# Substitutions in a minibinder against a PABS domain-containing protein

The starting design is an 88-residue minibinder modelled against a PABS domain-containing protein from Pseudomonadota. All structures and outcomes here come from computation, and none has been measured in the laboratory.

Target sequence: MLGKWRLHRVFDREDSVDISEKDGIRSLHLGSDTVQSSMRLSDPVELVLSYTRAMMGFLLFVPEPGKVALIGLGGGSLPKFIRHHFPLARITVIENNAAVITVARTHFEVPDDDDTFSVVLGQGERWVAEEAAACDVLMIDGYNGRQQAGELATEDFYVHARKALSRDGVLVVNLWSSDRDFDVYLQRIERVFESVVTIPARRRGNMAVLAFARKPRELRWSKLRERAHELESRYGLEFQAMLDGVREFNPSSDKGLRI

Starting design: SIDELADAAAAMMKEFFDEMGIDDPDLYLIADRGDLLAVVVTWKERNKKRDEEALKRIGAKHGLEVEDVSVFRDEKGQHVLAFRIKRA

The predicted pose of the binder on its target:
């Protein structure tokens, strides 16, 4: 019985985890020179990349996240930010690349697991298929340098993601607007979820797609603007500008969103 | 060569599994820019501090340097021990 073990040699040299530093910012790269995550050394909790800031736009509709699941760790910007500002939230991150987990913890200040924070080595599509009503917020950042991970963008994946969310939960997907399949991914999400909102990142090229199992209760601009003001004051993100993008890129009237 | 590094790593890991009493693990050795990422998957609970100390000591006996030791869980609830192996 002792001494049984299986050795797996994976000598595919296409993807490496690289770290660069410039002007006080540490960045993570996966298999290309494309930046996957960035951390300001003087403020490791800051959301440096604009797409991560846009993904936090879900707070306009779900301001008090209790259980947050993230598929894709990268350098851990989103889970660190959420842990810092929502210390009672229970956070689970699912990452399929052990090298990314190791680097995130040793070079990007992602904390070790505790009773409210965990990083799990696993496949995101399997996690959602096996969970029901497990989170209030499910965040997907599945790009691997140049393209969306196919298994994180199927209609079956989105059906499972909807099931994994609580009744009033939100799916948050980072999509590249330059992706040839952007419209296909968006249409798949729209077929599965009752209401969908897109938020453009301040830097061009990323769209945060918010998908709701149930239409949010508050869709009036006046109330959303009041909430955006409070959120900006508390978290230092550009929620008013995010609402400008929401109004521009989504069905709306002079009174509010029509999603 | 990467095969030679992997052969040394496998010998190192056999000694580590024997010392720590780890039965039936999966060991993944993944090439990464002349180094190896080692990923151990086991049902036996890991202790990061103790494992790091043993890995570094045993690694040195095999001419290897160990860095970036991390412990976490997989989706099945198995324990994962991951680290980098490079030539000393």
């Amino acid at each position: 019985m002792l001494g049984k073990w299986r050795l797996h040699r994976v000598f595919d040299r296409e993807d490496s985890v690289d770290i660069s530093e410039k002007d006080g910012i540490r960045s993570l790269h996966l298999g290309s020179d494309t930046v996957q995550s960035s951390m300001r050394l003087s403020d490791p909790v800051e959301l440096v990349l604009s797409y991560t800031r846009a993904m936090m736009g879900f707070l306009l509709f779900v301001p008090e996240p209790g259980k947050v699941a993230l598929i894709g760790l990268g350098g851990g910007s989103l889970p660190k930010f959420i842990r810092h500002h929502f210390p009672l939230a229970r956070i689970t991150v699912i990452e399929n690349n052990a090298a990314v987990i190791t680097v995130a913890r040793t070079h990007f200040e992602v904390p070790d697991d505790d009773d409210t924070f965990s990083v799990v080595l696993g496949q995101g599509e399997r996690w959602v298929a096996e969970e029901a009503a497990a989170c209030d917020v499910l965040m997907i950042d599945g790009y691997n340098g140049r393209q969306q991970a196919g298994e994180l963008a199927t209609e079956d994946f989105y059906v499972h993601a909807r099931k994994a969310l609580s009744r009033d939960g939100v799916l948050v997907v980072n999509l590249w607007s330059s992706d040839r399949d952007f419209d296909v991914y968006l249409q798949r999400i729209e077929r599965v979820f009752e209401s969908v909102v897109t938020i453009p990142a301040r830097r061009r090229g990323n769209m945060a797609v918010l998908a709701f199992a149930r239409k949010p209760r508050e869709l009036r601009w006046s109330k959303l603007r009041e909430r955006a003001h409070e959120l900006e004051s508390r978290y230092g993100l550009e929620f008013q500008a995010m609402l400008d993008g929401v109004r521009e890129f989504n069905p709306s009237s002079d009174k509010g969103l029509r999603i | 060569s990467i095969d030679e590094l992997a052969d040394a790593a496998a010998a190192m890991m056999k000694e580590f599994f024997d010392e720590m009493g780890i039965d039936d693990p999966d060991l993944y050795l993944i090439a990464d820019r002349g180094d190896l990422l080692a990923v151990v998957v086991t049902w036996k609970e890991r202790n990061k501090k103790r494992d790091e100390e043993a890995l570094k000591r045993i690694g040195a006996k095999h001419g290897l340097e160990v860095e970036d030791v991390s412990v976490f869980r997989d989706e099945k609830g198995q324990h994962v021990l991951a680290f980098r192996i490079k030539r000393a």

The binder's first strand pairs, backbone to backbone, with the target stretch from Arg6 to Val10, and its first helix lies alongside. Its fourth strand and the following loop meet a second patch, formed by the target helix around Thr102 and the strand carrying Leu121. Each design is compared with the parent, the best design up to that point.

## Design 1: A10W

Binder Ala10, in the first helix, only grazes target Trp5, Leu7 and Arg9. What happens with tryptophan here?

Prediction: The design ranks lower. Trp10 reaches target Leu7, but binder Ala6, Leu27 and Leu29 lose their packing with target Arg9, Trp5 and Leu7, respectively. The bulky ring probably crowds its neighbours.

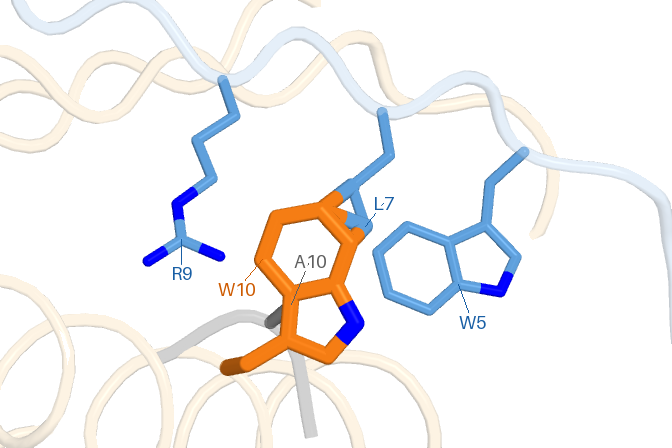
A10W near target Trp5, Leu7 and Arg9, with the old side chain gray, the new one orange and target residues blue. Here and below, any dashes link polar atoms that lie close in one sampled model; a bond that most other predictions lack is treated as absent in the text.

## Design 2: K14E

Binder Lys14, a turn further along the helix, brushes target Trp5. How does reversing its charge affect the ranking?

Prediction: The substitution is expected to help. Glu14 rests against Trp5, while binder Arg33 loses contact with target Ser16. Glutamate can accept a hydrogen bond from the indole NH, which lysine cannot, and may better suit this lysine- and arginine-rich stretch of the target. The K14E design becomes the parent.

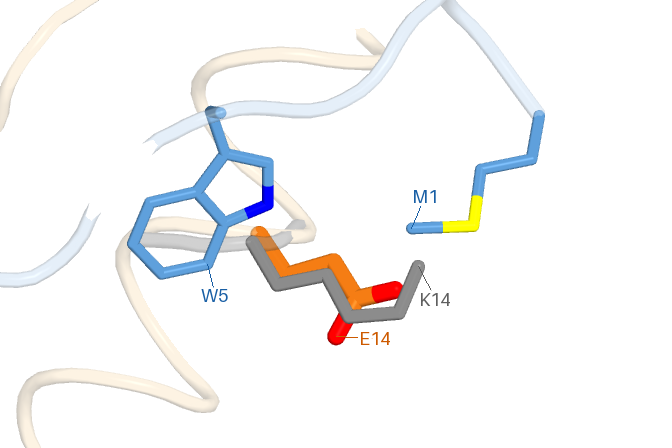
K14E with target Met1 and Trp5.

## Design 3: P25V

Binder Pro25, just before the first strand, lies against target Trp5 and forms a backbone hydrogen bond with target Arg6. How does valine compare?

Prediction: The ranking is about the same, and the parent stays. Val25 keeps the backbone bond but loses the Trp5 contact. Small gains elsewhere, including binder Asp23 against target Gly3, may compensate.

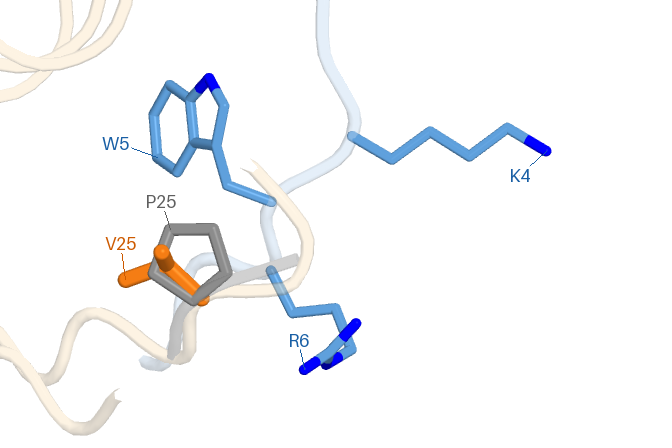
P25V with target Lys4, Trp5 and Arg6.

## Design 4: P25L

What if the same binder proline, beside target Trp5 and Arg6, becomes leucine?

Prediction: There is no clear change, so proline remains. Leu25 keeps both the Trp5 contact and backbone bonding to Arg6. As with valine, binder Asp24 loses its backbone bond to Arg6. Together, these designs suggest that position 25 depends more on its backbone than on a particular nonpolar side chain.

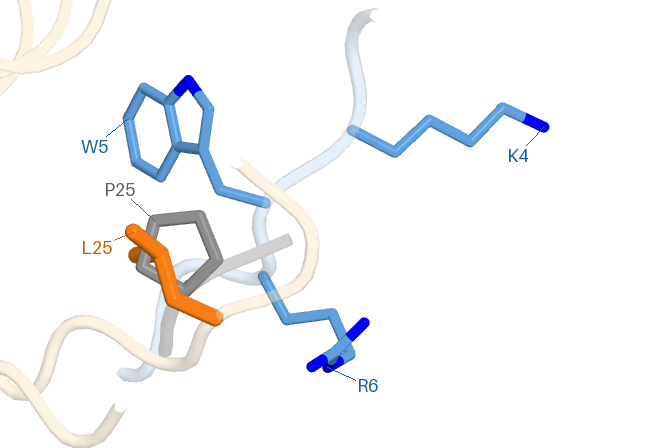
P25L with target Lys4, Trp5 and Arg6.

## Design 5: Y28R

Binder Tyr28, in the first strand, leans on target His8. What does arginine do in its place?

Prediction: It is predicted to impair binding. Arg28 still meets His8, but binder Asp24 and Asp26 each lose a contact with target Arg6. An aromatic ring may suit the histidine better, and positive charge may be unwelcome near Arg6.

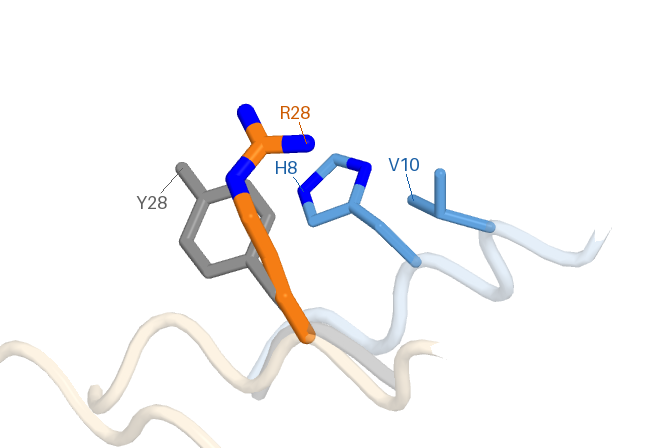
Y28R with target His8 and Val10.

## Design 6: D26N

Binder Asp26, at the start of that strand, nestles against target Arg6 and His8, with a salt bridge to the former and a hydrogen bond to the latter. How does its neutral counterpart fare?

Prediction: This design ranks lower. Asn26 still touches Arg6 and hydrogen-bonds to His8, but the salt bridge and the packing with His8 disappear. Since the two side chains are similar in shape, the lost charge is the likely cause.

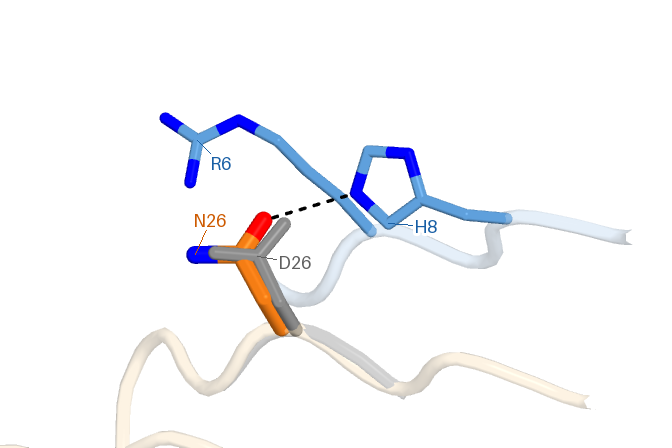
D26N with target Arg6 and His8.

## Design 7: L29M

Binder Leu29 sits against target Leu7, and its backbone pairs with target His8 and Val10. What follows from a change to methionine?

Prediction: The substitution is expected to hurt badly. Met29 keeps the same partners, while binder Ile30 loses target Val10 and binder Leu36 gains target Phe11. These shifts hardly explain so large a drop, though the longer, unbranched side chain may fit less well.

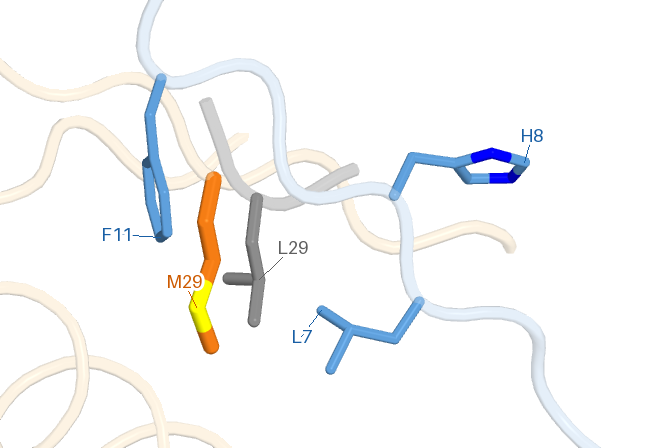
L29M with target Leu7, His8 and Phe11.

## Design 8: R33N

Binder Arg33, in the loop after the first strand, forms a salt bridge with target Asp18. What is the effect of a shorter, uncharged asparagine?

Prediction: The design ranks about level with the parent and is not kept. Asn33 hydrogen-bonds to Asp18, and binder Asp32 now touches target Ser16. A neutral polar contact appears to serve about as well here.

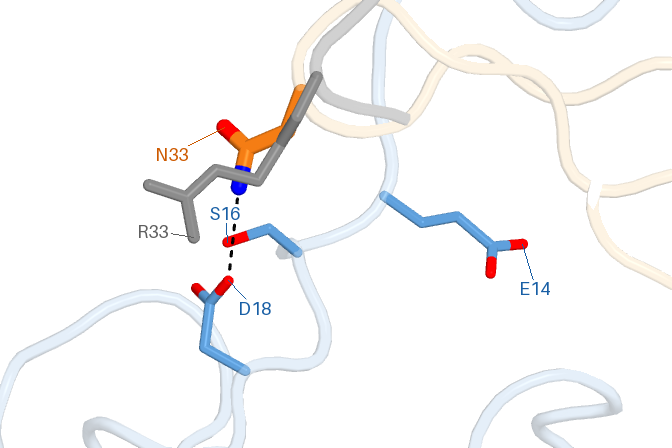
R33N with target Glu14, Ser16 and Asp18.

## Design 9: S70V

In the parent, binder Ser70 on the fourth strand only skims target Thr102 and Arg105. Where does valine place the design?

Prediction: It ranks higher. Val70 settles against Thr102, although binder Val80 loses contact with target Leu121. Valine favors strands and offers nonpolar surface to the threonine methyl group, and either could explain the gain. The parent now carries K14E and S70V.

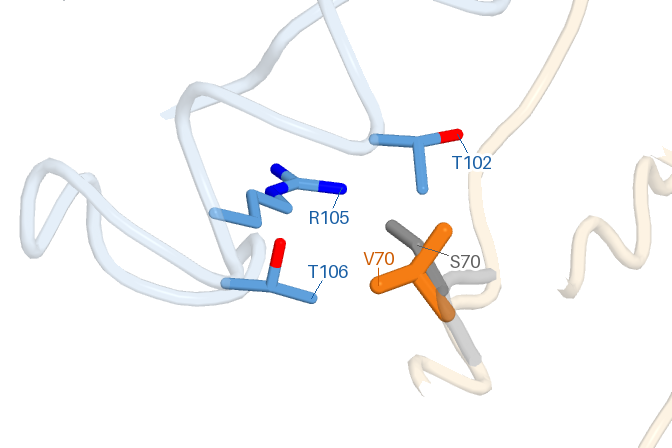
S70V with target Thr102, Arg105 and Thr106.

## Design 10: E65A

Binder Glu65, in the third strand, has no lasting contact with the target. What does trimming it to alanine do?

Prediction: The ranking is essentially unchanged, and glutamate stays. Ala65 makes no lasting contact either, consistent with a position outside the interface.

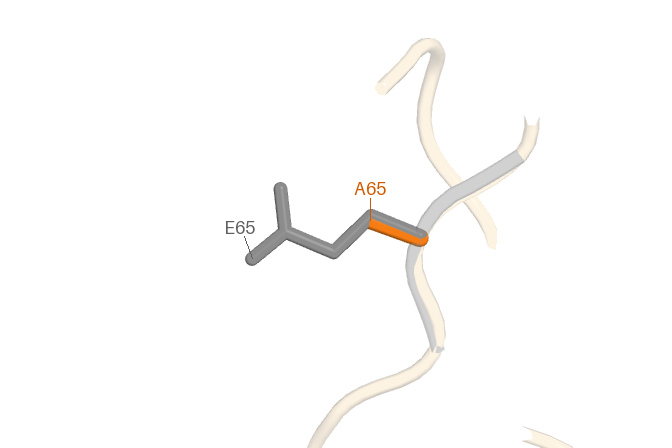
E65A, with no target residue near enough to draw.

## Design 11: L29N

Binder Leu29 still meets target Leu7 and pairs with the backbone of His8 and Val10. How does polar asparagine fare there?

Prediction: The design ranks far lower. Asn29 only brushes the target strand, losing the backbone bonds, and binder Ala6, Glu14 and Asp24 also lose contacts. An amide probably suits this nonpolar spot poorly. Since methionine also ranks far lower, leucine's shape seems to matter along with its hydrophobicity.

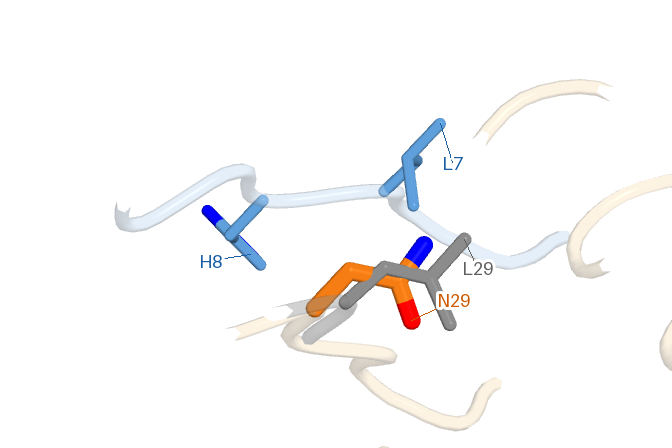
L29N with target Leu7 and His8.

## Design 12: A31G

Binder Ala31 ends the first strand, touching target Phe11 and bonding to the backbone of target Val10. What happens without its methyl group?

Prediction: Little changes in the ranking, and the parent is retained. Gly31 loses Phe11 but keeps the backbone bond, suggesting that the methyl contact contributes little.

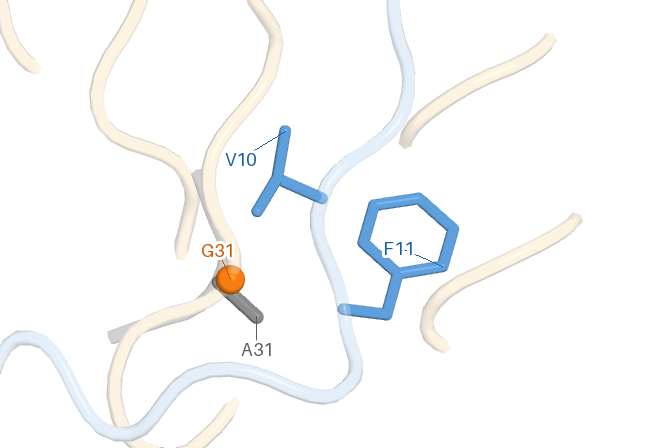
A31G with target Val10 and Phe11.

## Design 13: F72Y

Binder Phe72, on the fourth strand, sits among target Ala98, Ile101 and Leu121. What does adding a hydroxyl group do?

Prediction: It is predicted to impair binding severely. The binder can no longer be placed reliably, so its contacts are unknown. Plausibly, this nonpolar pocket offers the hydroxyl neither room nor a hydrogen-bond partner.

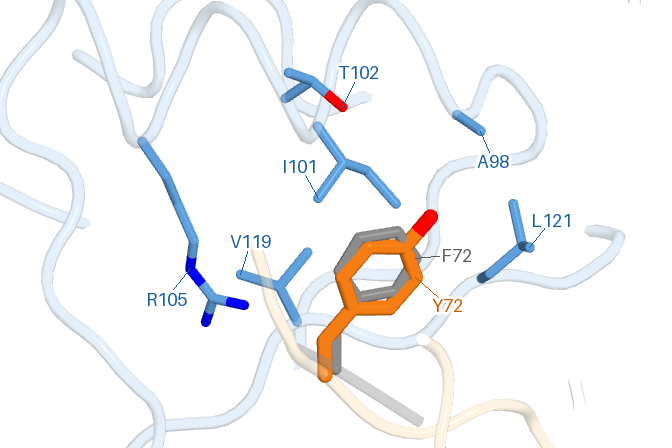
F72Y with target Ala98, Ile101, Thr102, Arg105, Val119 and Leu121.

## Design 14: D26P

Binder Asp26 makes its salt bridge to target Arg6 and its hydrogen bond to target His8. How does proline compare?

Prediction: This design ranks far below the parent. Pro26 only grazes Arg6, and the binder's first helix loses contacts with target Arg9 and Trp5. Like asparagine, proline removes the charge. It also removes the hydrogen bond and may distort the strand, which could explain the larger drop.

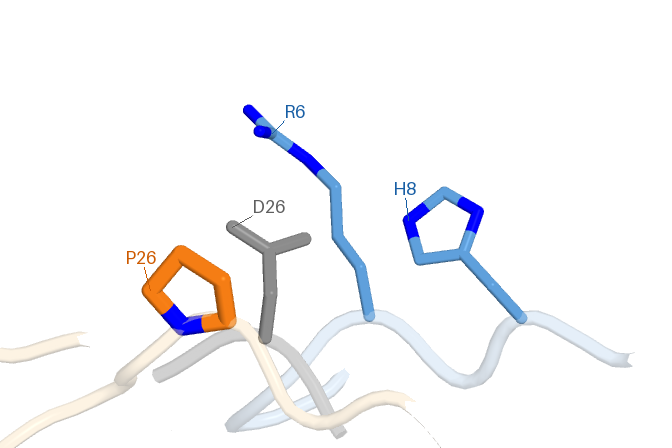
D26P with target Arg6 and His8.

## Design 15: A6R

Binder Ala6, in the first helix, lies against target Arg9. What happens when it too becomes arginine?

Prediction: The substitution is expected to hurt greatly, and no dependable bound arrangement emerges. Crowding and repulsion from target Arg9 are both plausible causes, but this design cannot separate them.

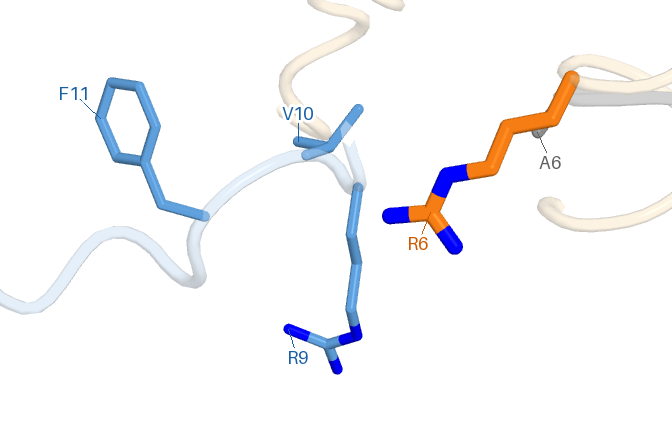
A6R with target Arg9, Val10 and Phe11.

## The final design

The best design carries K14E and S70V. It ranks far higher than the starting design, and its interface is predicted with confidence.

Final sequence: SIDELADAAAAMMEEFFDEMGIDDPDLYLIADRGDLLAVVVTWKERNKKRDEEALKRIGAKHGLEVEDVVVFRDEKGQHVLAFRIKRA

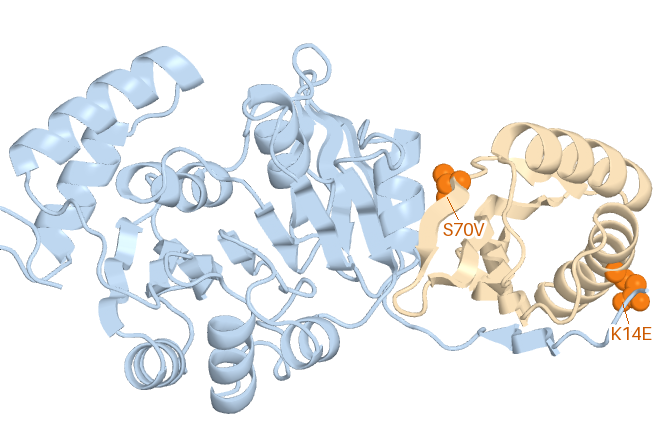
The final complex, with the target pale blue, the binder pale orange and the side chains that differ from the start as orange spheres.

## What this target wants from a binder

At the target's strand from Arg6 to Val10, the predictions favor intact backbone pairing, with leucine at binder position 29 against target Leu7, aspartate at 26 beside target Arg6 and His8, and tyrosine over arginine at 28. In the neighbouring helix, they favor small residues at 6 and 10, and glutamate at 14, which hydrogen-bonds to target Trp5 in the final model.

At the second patch, they favor nonpolar side chains: valine at binder position 70 against target Thr102, and phenylalanine at 72 among target Ala98, Ile101 and Leu121. Binder positions 25, 31, 33 and 65 tolerate the substitutions tried.

The predictions argue against bulk at binder positions 6 and 10, added positive charge near target Arg6 and Arg9, and removing the acid at binder position 26. They also disfavor methionine or asparagine at 29 and even an added hydroxyl at 72.